Designing an antibody Fv against a bacterial ABM domain-containing protein

The target is an ABM domain-containing protein from bacteria. The site is a largely helical surface with adjoining loops, where charged side chains lie beside aromatic rings and prolines.

Target sequence: MVLEVALIDILPGNEDAFAAAYAEGHKLLVGTPGCRSVRMTRGVESPSRFVLLVEWDSVEAHEQNFRASDRFTRWRELIGPHFAAPPRVEHFVDVAV

Starting antibody Fv: VH: QVQLQQWGAGLLKPSETLSLTCAVYGGSLRDYFLSWIRQPPGKGLEWIGEIQDLGHTNYNPSLKSRVTMSVDTSKNQFSLKVSSVTAADTAVYFCARSGEFRFNLDVWGKGTTVTVSS VL: QSVLTQPPSASGTPGQRVSISCSGSSSLLGGNFVWWYQQLPGTAPKLLIFGNNQRPSGVPDRFSGSKSGTSASLAISGLRSEDEADYYCAALKKGLALIVFGTGTKVTVL

Modelled complex:
Amino acid sequence: MVLEVALIDILPGNEDAFAAAYAEGHKLLVGTPGCRSVRMTRGVESPSRFVLLVEWDSVEAHEQNFRASDRFTRWRELIGPHFAAPPRVEHFVDVAV
Amino acid sequence: QVQLQQWGAGLLKPSETLSLTCAVYGGSLRDYFLSWIRQPPGKGLEWIGEIQDLGHTNYNPSLKSRVTMSVDTSKNQFSLKVSSVTAADTAVYFCARSGEFRFNLDVWGKGTTVTVSS
Amino acid sequence: QSVLTQPPSASGTPGQRVSISCSGSSSLLGGNFVWWYQQLPGTAPKLLIFGNNQRPSGVPDRFSGSKSGTSASLAISGLRSEDEADYYCAALKKGLALIVFGTGTKVTVL
């Protein structure tokens, strides 16, 4: 299990339109095989910055089941035009306690 | 600076297969789509399709039955094939890069002129 | 079918404002983003406008885009001789990831 963290900077003035597009796009992520949870957050200090948090079974599940699929094509159509820059995307695992 | 260089045979006979290659310099294929666009003489632009670094493709429905795209990540190269060409396939063919999340065709090759003889 | 219609030509003198329209069906332009490309003679197209009205780095601010309903417009203010080119709008056909280019407009500087 891995946590995808996507740092998303939105064009100033596009934030509400992006959030509306994400409400539709959320279903594409939730419906993806290997997706365990999806959470979109908005910056308090930087209101045009969003962080998408997705739990995947594996990095391969994210890549093969979402990124390399027609779901990703539709995701790009919905949200991609609102981006100020390419998102920064990395995957993390829990640090044992 | 990212640059695209493209090459392939420029003169074909009807029924042959058009084959073009586009190489990416000054960057990697990761997180990009590569599109092919054509322009018949004196006419506008027609998008043929795109391929991502993982090999997933989206083709123009009007051409889908004749088009195959491929990627060779070890060479940073993308290829286009168009089967069963006719005079209607005579055009300048461009490769162009877009970002993974925006459909911005922001870097273009110089074009390859393809002529299908009558 | 899926067509983005532009006037075939537009012209102006240096310093003038020229506007190019782009119209299409609601499936192409209704709630969708528009791109604009500039093609100088004998060259590949260059991205001019994305997201209806956003300029890439290096594009002069005398180029501006707008969109309303099923119509989009590119305006060139302070027209210069180097602006003589073909201009294409583009949009995505929703659900297909199909890029559709407009019919093109030749801008002549008189």
């Amino acid at each position: 299990m891995v946590l995808e963290v996507a740092l998303i900077d939105i064009l100033p003035g596009n934030e509400d339109a992006f959030a509306a597009a994400y409400a539709e796009g959320h279903k594409l992520l939730v419906g993806t095989p290997g997706c365990r949870s999806v959470r979109m957050t908005r910056g308090v200090e930087s209101p045009s910055r969003f962080v998408l948090l997705v739990e995947w079974d594996s990095v391969e599940a994210h890549e093969q089941n979402f990124r390399a699929s027609d779901r990703f094509t539709r995701w790009r159509e919905l949200i991609g035009p609102h981006f100020a820059a390419p998102p920064r995307v990395e995957h993390f695992v829990d640090v044992a306690v | 600076q990212v640059q695209l260089q493209q090459w392939g045979a420029g003169l074909l006979k009807p029924s042959e297969t058009l084959s073009l290659t586009c190489a990416v310099y000054g960057g990697s294929l990761r997180d990009y789509f590569l599109s092919w666009i054509r322009q018949p003489p004196g006419k506008g632009l027609e998008w043929i399709g795109e391929i991502q670094d993982l090999g997933h493709t989206n083709y123009n429905p009007s051409l889908k039955s004749r088009v195959t795209m491929s990627v060779d990540t070890s060479k940073n190269q993308f290829s286009l094939k168009v089967s069963s060409v006719t005079a209607a396939d005579t055009a300048v063919y461009f490769c162009a890069r877009s970002g993974e999340f925006r459909f911005n065709l922001d870097v273009w090759g110089k074009g390859t002129t393809v002529t299908v003889s009558s | 079918q899926s067509v983005l219609t532009q006037p075939p030509s537009a012209s102006g003198t240096p310093g003038q404002r020229v506007s190019i329209s782009c119209s299409g069906s609601s499936s192409l332009l209704g709630g969708n983003f528009v791109w604009w490309y500039q093609q100088l003679p004998g060259t590949a197209p260059k991205l001019l406008i994305f997201g209806n009205n956003q300029r890439p780095s290096g594009v002069p601010d005398r180029f501006s885009g707008s969109k309303s309903g099923t119509s989009a417009s590119l305006a060139i203010s302070g027209l210069r001789s180097e602006d003589e080119a073909d201009y294409y709008c583009a949009a995505l056909k929703k659900g297909l990831a199909l890029i559709v280019f407009g019919t093109g407009t030749k801008v002549t500087v008189l």

The prefixes H: and L: mark the binder's heavy and light chains, and residues without a prefix belong to the target. Numbering runs sequentially along each chain. All structures here are computed, so every effect on binding is a prediction rather than a measurement.

At the start, the heavy chain's binding loops (CDRs) gather around Arg67, Phe72 and Arg76, while the light chain reaches Leu11, Glu77, Pro81 and His82. Each trial mutates the reference, the best design so far, and is compared with it. Mutations carry forward only when a trial yields a new reference.

1. Q: H:Phe33 in CDR-H1 rests against Phe72 and Arg76, and L:Leu96 in CDR-L3 grazes Glu77. What do H:p.Phe33Asp and L:p.Leu96Gly do together? A: They are expected to hurt. The binder cannot be placed reliably, so its new contacts are unknown. Lost aromatic packing or a floppier loop could be responsible.

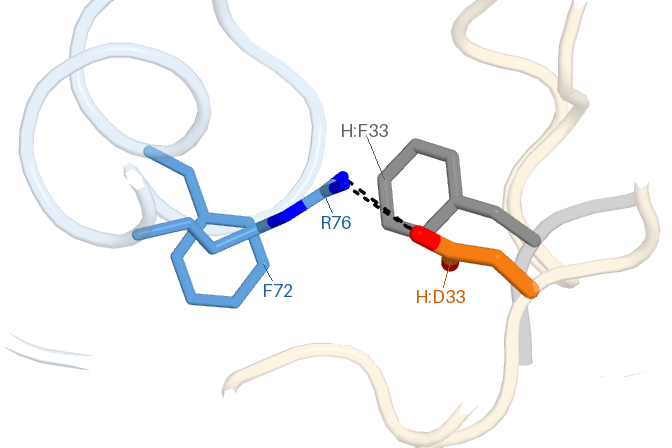
H:p.Phe33Asp beside Phe72 and Arg76, with the old side chain gray, the new one orange and target residues blue. In every panel, a dashed line is a polar contact in that particular model; some don't hold up in repeat predictions, and the text doesn't count them.

2. Q: H:Asp53 in CDR-H2 forms a salt bridge with Arg67, and H:Phe101 in CDR-H3 nestles among Phe72, Trp75, Phe83 and Pro87. How do H:p.Asp53His and H:p.Phe101Asn fare? A: The pair is a predicted gain and gives the new reference. H:His53 makes no lasting contact, H:Asn101 only brushes Gly80, Phe83 and Ala84, and other contacts with Arg67 and Thr73 disappear. These losses do not explain the gain, and neither mutation can take sole credit.

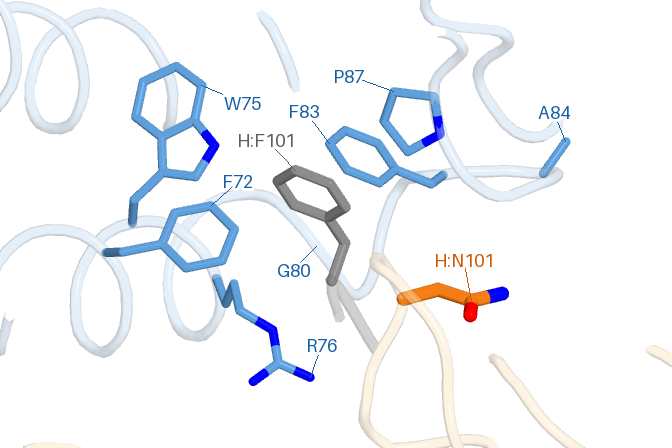
H:p.Phe101Asn among Phe72, Trp75, Phe83 and Pro87.

3. Q: H:Glu100 in CDR-H3 pairs with the charge of Arg67 and touches Pro87, while framework residue L:Phe50 skims Leu11. What follows from H:p.Glu100Trp with L:p.Phe50Leu? A: Predicted binding is about level. The tryptophan lies against Arg67 and Phe72, and L:Leu50 has no stable partner. The ring's broad face may make up for the lost salt bridge.

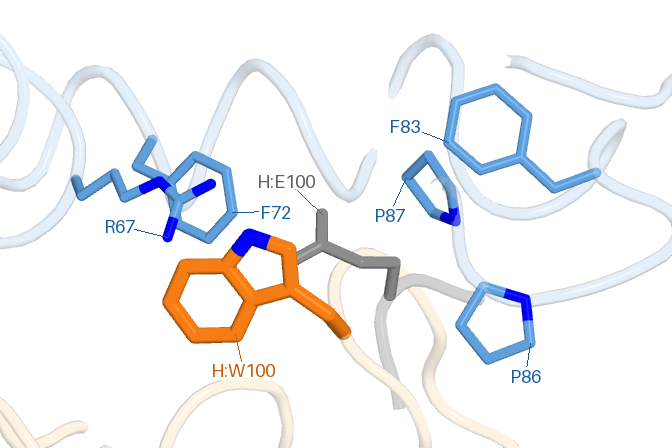
H:p.Glu100Trp with Arg67, Phe72 and Pro87.

4. Q: H:Arg102 in CDR-H3 presses against Arg76, which is also positive. What does H:p.Arg102Met do? A: The design is more likely to bind, by the model, and becomes the reference. H:Met102 contacts Phe83, Ala85 and Pro86, and its backbone hydrogen-bonds to Arg76. H:Asn101 now reaches Phe72, and the light chain adds contacts with Leu11 and Ala84. Methionine probably relieves charge repulsion while fitting a nonpolar patch.

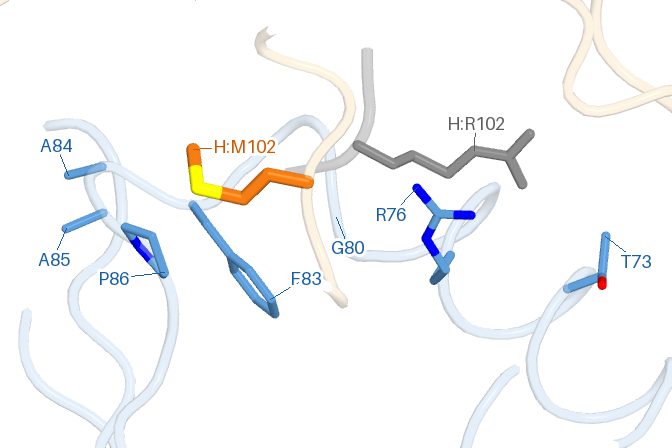
H:p.Arg102Met with Arg76, Phe83, Ala85 and Pro86.

5. Q: L:Lys94 in CDR-L3 just reaches Glu77. How does L:p.Lys94Phe compare? A: It is expected to make little difference. The ring settles against Glu77 and Leu78, and H:Asn58 regains a hydrogen bond to Thr73. The extra contact may merely offset the loss of a positive charge near the glutamate.

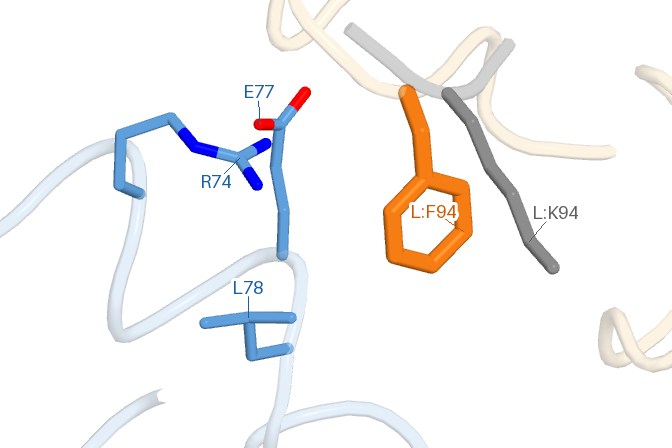
L:p.Lys94Phe beside Arg74, Glu77 and Leu78.

6. Q: H:Leu34 in CDR-H1 has no consistent contact with the target. What comes of H:p.Leu34Trp? A: There is no predicted gain or loss. Hydrogen bonds to Arg76 appear from H:Ser98 and the H:Gly99 backbone, but the tryptophan itself stays off the target, which may be why it matters little.

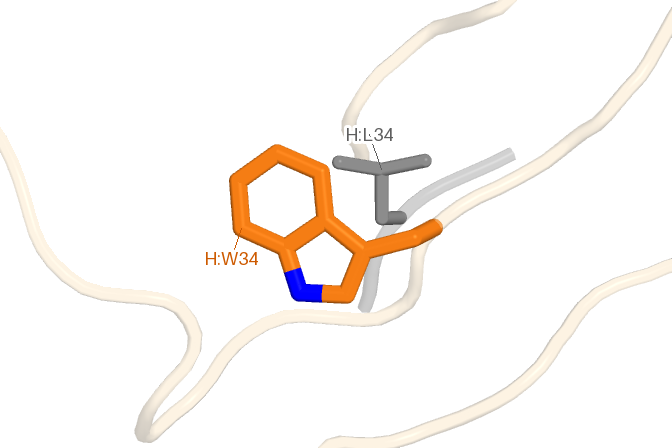
H:p.Leu34Trp, with no target residue near enough to draw.

7. Q: H:Arg30 in CDR-H1 makes a salt bridge with Glu63 but sits near the positive Arg67. What is the effect of H:p.Arg30Lys? A: The design is about as likely to bind, by the model. The lysine keeps no regular contact, so an attraction and a repulsion may vanish together and cancel.

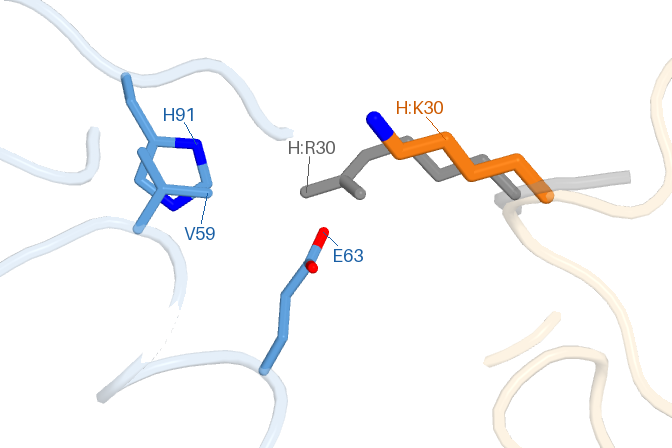
H:p.Arg30Lys with Val59, Glu63 and His91.

8. Q: H:Asn101 now touches Phe72, Phe83 and Pro87 and hydrogen-bonds to Trp75. L:Phe33 in CDR-L1 spans Leu11, Asn14, Pro81 and His82. What happens with H:p.Asn101Leu and L:p.Phe33Pro? A: The result is a predicted loss. Leucine keeps the packing and adds Arg76, but lacks the bond to Trp75. Proline retains only Pro81, and L:Ala97 loses its backbone bond to Glu77. Either the missing polar group or an altered CDR-L1 could be the cause.

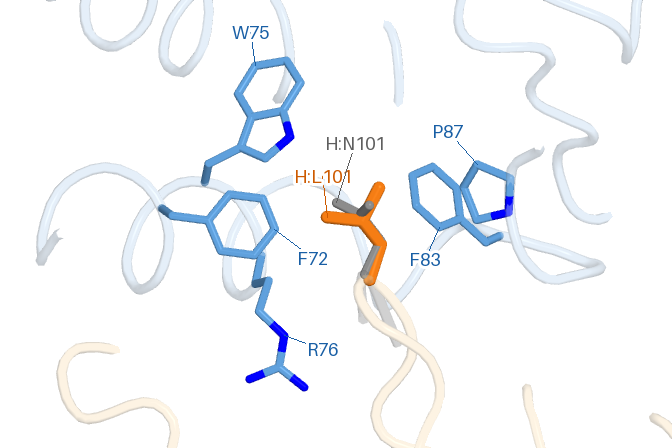
H:p.Asn101Leu among Phe72, Trp75, Arg76, Phe83 and Pro87.

9. Q: H:Arg30 pairs with Glu63, and H:Phe103 in CDR-H3 leans on Arg76 and Glu77. What if H:p.Arg30Lys comes with H:p.Phe103Pro? A: The prediction hardly moves. Lysine grazes Glu63, proline lets go of the target, and H:Asn101 slips from Phe72 and Pro87. Hydrogen bonds from CDR-H3 rearrange around Arg76 and Trp75, which may compensate.

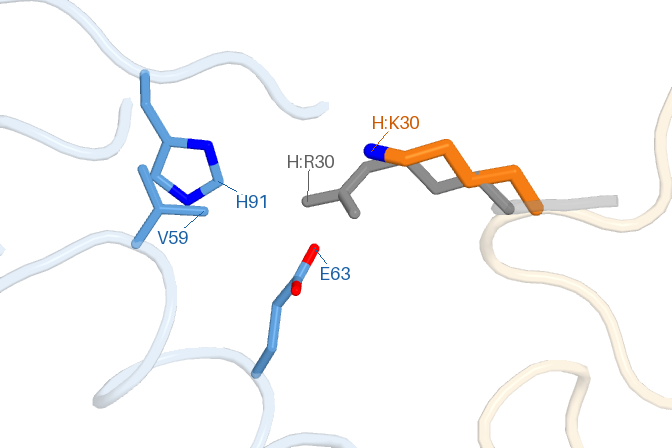
H:p.Arg30Lys near Val59, Glu63 and His91.

10. Q: L:Ala97 in CDR-L3 hydrogen-bonds to Glu77 through its backbone. How does L:p.Ala97Arg fare? A: It is expected to hurt. Arginine lies along Thr73 and Glu77 without forming a salt bridge. The backbone bond goes, as does the bond from H:His56 to Asp70. The long side chain probably disturbs the fit despite its complementary charge.

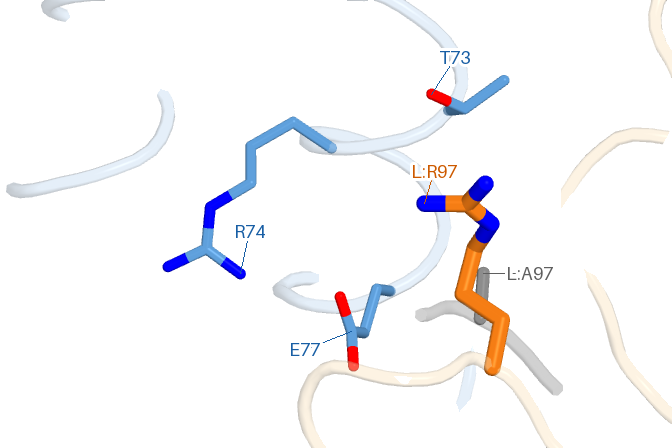
L:p.Ala97Arg beside Thr73, Arg74 and Glu77.

11. Q: H:Met102 covers Phe83, Ala85 and Pro86, while L:Phe33 meets Leu11, Asn14, Pro81 and His82. What do H:p.Met102Ile and L:p.Phe33Tyr bring? A: Expected binding is much the same. Isoleucine gives up Phe83 but keeps Ala85, Pro86 and the backbone bond to Arg76. Tyrosine adds hydrogen bonds to Asn14 and His82, while L:Ala97 loses its bond to Glu77. These changes may balance.

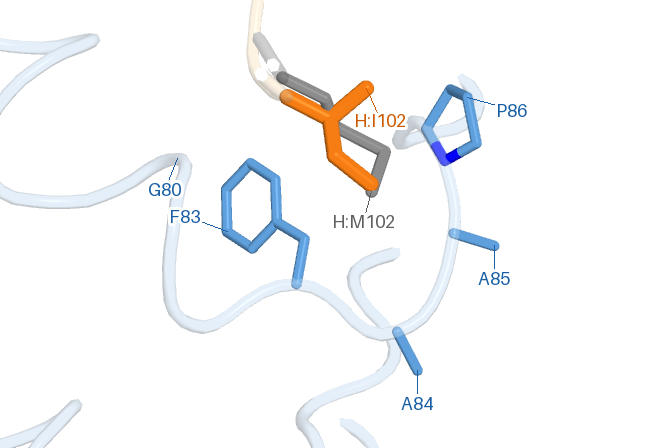
H:p.Met102Ile with Phe83, Ala85 and Pro86.

12. Q: H:Asn101 bonds to Trp75 amid Phe72, Phe83 and Pro87, and L:Phe33 still spans Leu11, Asn14, Pro81 and His82. What about H:p.Asn101Leu with L:p.Phe33Leu? A: By the model, this design is less likely to bind. H:Leu101 preserves the packing without the hydrogen bond, and L:Leu33 holds only Pro81. The resemblance to trial 8 suggests a shared cause, though neither trial separates the positions.

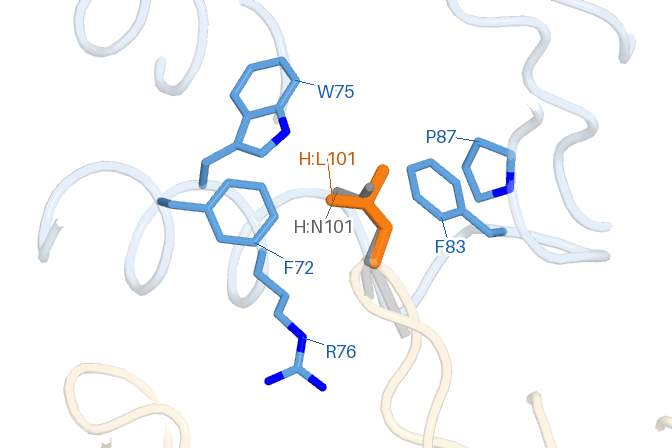
H:p.Asn101Leu with Phe72, Trp75, Phe83 and Pro87.

13. Q: What does L:p.Phe33Ala do alone, removing the ring that touches Leu11, Asn14, Pro81 and His82? A: It is predicted to be roughly neutral. Alanine scarcely reaches Pro81, and H:Glu100 loses contacts with Phe72 and Arg76. The ring seems dispensable, which points to H:Leu101 as the likelier problem in trials 8 and 12, although L:Pro33 and L:Leu33 could have costs of their own.

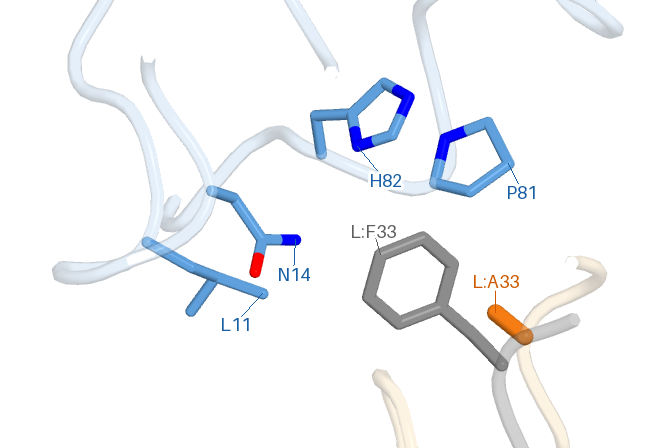
L:p.Phe33Ala with Leu11, Asn14, Pro81 and His82.

14. Q: L:Leu92 in CDR-L3 makes glancing contact with Pro81. How does L:p.Leu92Val compare? A: Modeled binding holds steady. Valine brushes Glu77 instead, and probably neither side chain buries enough target surface to matter.

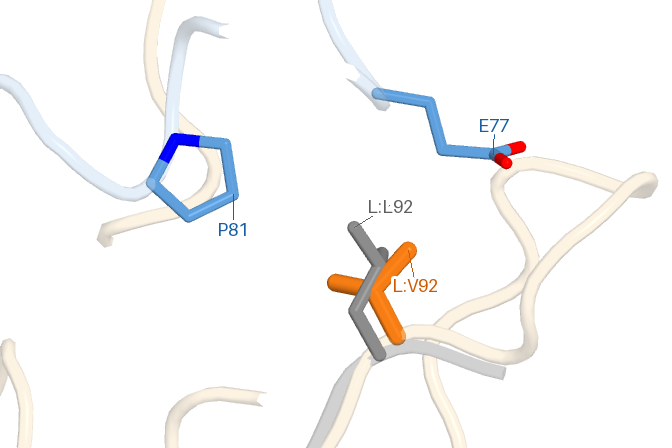
L:p.Leu92Val near Glu77 and Pro81.

15. Q: H:Gly99 in CDR-H3 lightly touches Arg76. What follows from H:p.Gly99Ala? A: It is expected to help, and this design becomes the reference. Alanine sits against Pro86. Its methyl group may fill a small nonpolar gap, and replacing glycine may also steady the loop.

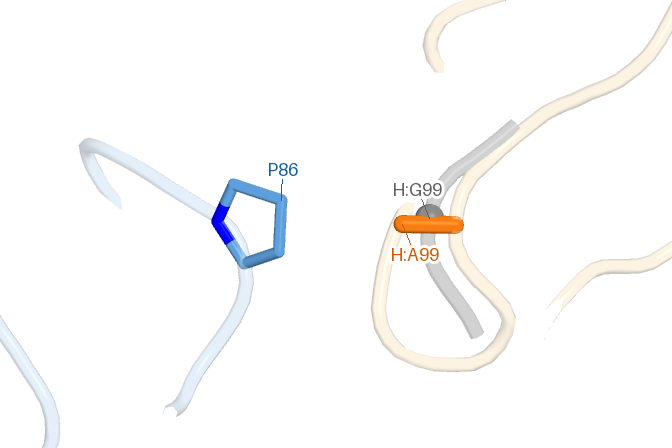
H:p.Gly99Ala beside Pro86.

16. Q: In this reference, H:Asn101 contacts Phe72, Phe83 and Pro87, and H:Phe103 contacts Arg76 and Glu77. What do H:p.Asn101Gln and H:p.Phe103Tyr do? A: Neither a gain nor a loss is predicted. Both positions keep their neighbors, and glutamine hydrogen-bonds to Trp75. Trading amide for amide and ring for ring likely preserves the relevant chemistry.

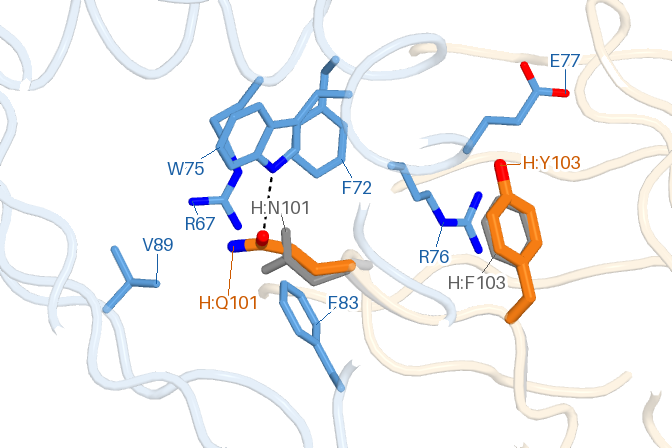
H:p.Asn101Gln and H:p.Phe103Tyr with Phe72, Trp75, Arg76, Glu77 and Phe83.

17. Q: H:Gln52 in CDR-H2 hydrogen-bonds to the Arg67 backbone, and H:Met102 lies across Phe83, Ala85 and Pro86. How do H:p.Gln52Asn and H:p.Met102Gln fare? A: Together they give a predicted loss. H:Asn52 keeps the bond. H:Gln102 still meets Arg76 and Pro86, but trades its other packing for a bond to the Phe83 backbone. Contacts elsewhere with Asp70, Leu11 and Ala84 also drop away. A polar amide may suit this patch poorly, though the shorter H:Asn52 could contribute.

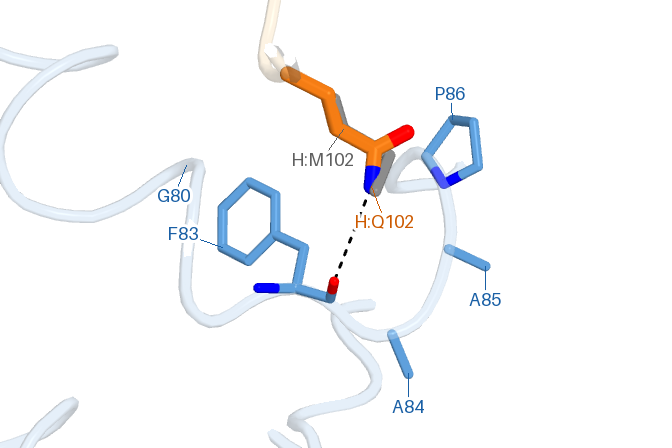
H:p.Met102Gln with Phe83, Ala84, Ala85 and Pro86.

18. Q: H:Asp31 in CDR-H1 forms a salt bridge with Arg67, and L:Gln54 in CDR-L2 touches Leu11. What comes of H:p.Asp31Trp with L:p.Gln54Trp? A: Predicted binding is essentially unchanged. H:Trp31 rests on Arg67, and L:Trp54 on Leu11 and Pro12. As in trial 3, aromatic contact may stand in for a charge pair.

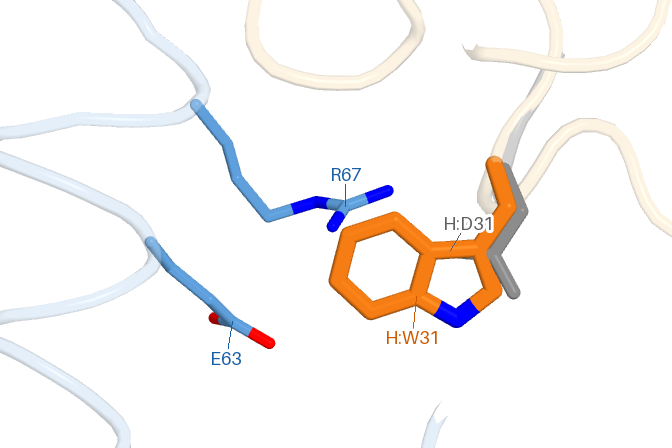
H:p.Asp31Trp beside Glu63 and Arg67.

The best design is the reference from trial 15, carrying H:p.Asp53His, H:p.Gly99Ala, H:p.Phe101Asn and H:p.Arg102Met. It is a large predicted gain over the start, and its interface is modeled with confidence.

Final sequence: VH: QVQLQQWGAGLLKPSETLSLTCAVYGGSLRDYFLSWIRQPPGKGLEWIGEIQHLGHTNYNPSLKSRVTMSVDTSKNQFSLKVSSVTAADTAVYFCARSAENMFNLDVWGKGTTVTVSS VL: QSVLTQPPSASGTPGQRVSISCSGSSSLLGGNFVWWYQQLPGTAPKLLIFGNNQRPSGVPDRFSGSKSGTSASLAISGLRSEDEADYYCAALKKGLALIVFGTGTKVTVL

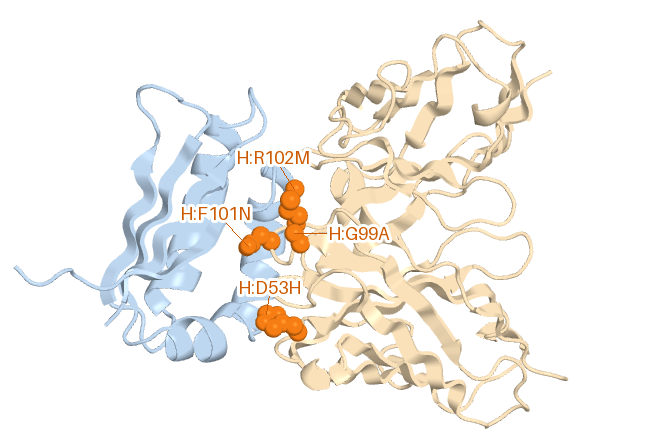
The whole final complex, with the target pale blue, the binder pale orange and side chains that differ from the start as orange spheres.

The predictions favor a binder whose CDR-H3 fits the nonpolar patch at Phe83, Ala85 and Pro86. The clearest preferences are alanine over glycine at H:99 and methionine over arginine at H:102, where isoleucine also seems tolerated. At H:101 they lean toward an amide, asparagine or glutamine, though that evidence comes entirely from paired mutations.

Around this loop, the favored design holds Arg76 with H:Glu50 and H:Phe33, Arg67 with H:Asp31 and H:Glu100, Asp70 with H:His56, and Glu77 with the backbone of L:Gly95 through L:Ala97. Tryptophan appears acceptable in place of either acid facing Arg67, and the rings at L:33 and H:103 seem optional.

The predictions argue against a positive charge at H:102 and arginine at L:97. Less certainly, they disfavor leucine at H:101, glutamine at H:102, and aspartate at H:33 combined with glycine at L:96. Extra aromatic bulk at H:34, L:54 or L:94 brings no expected benefit.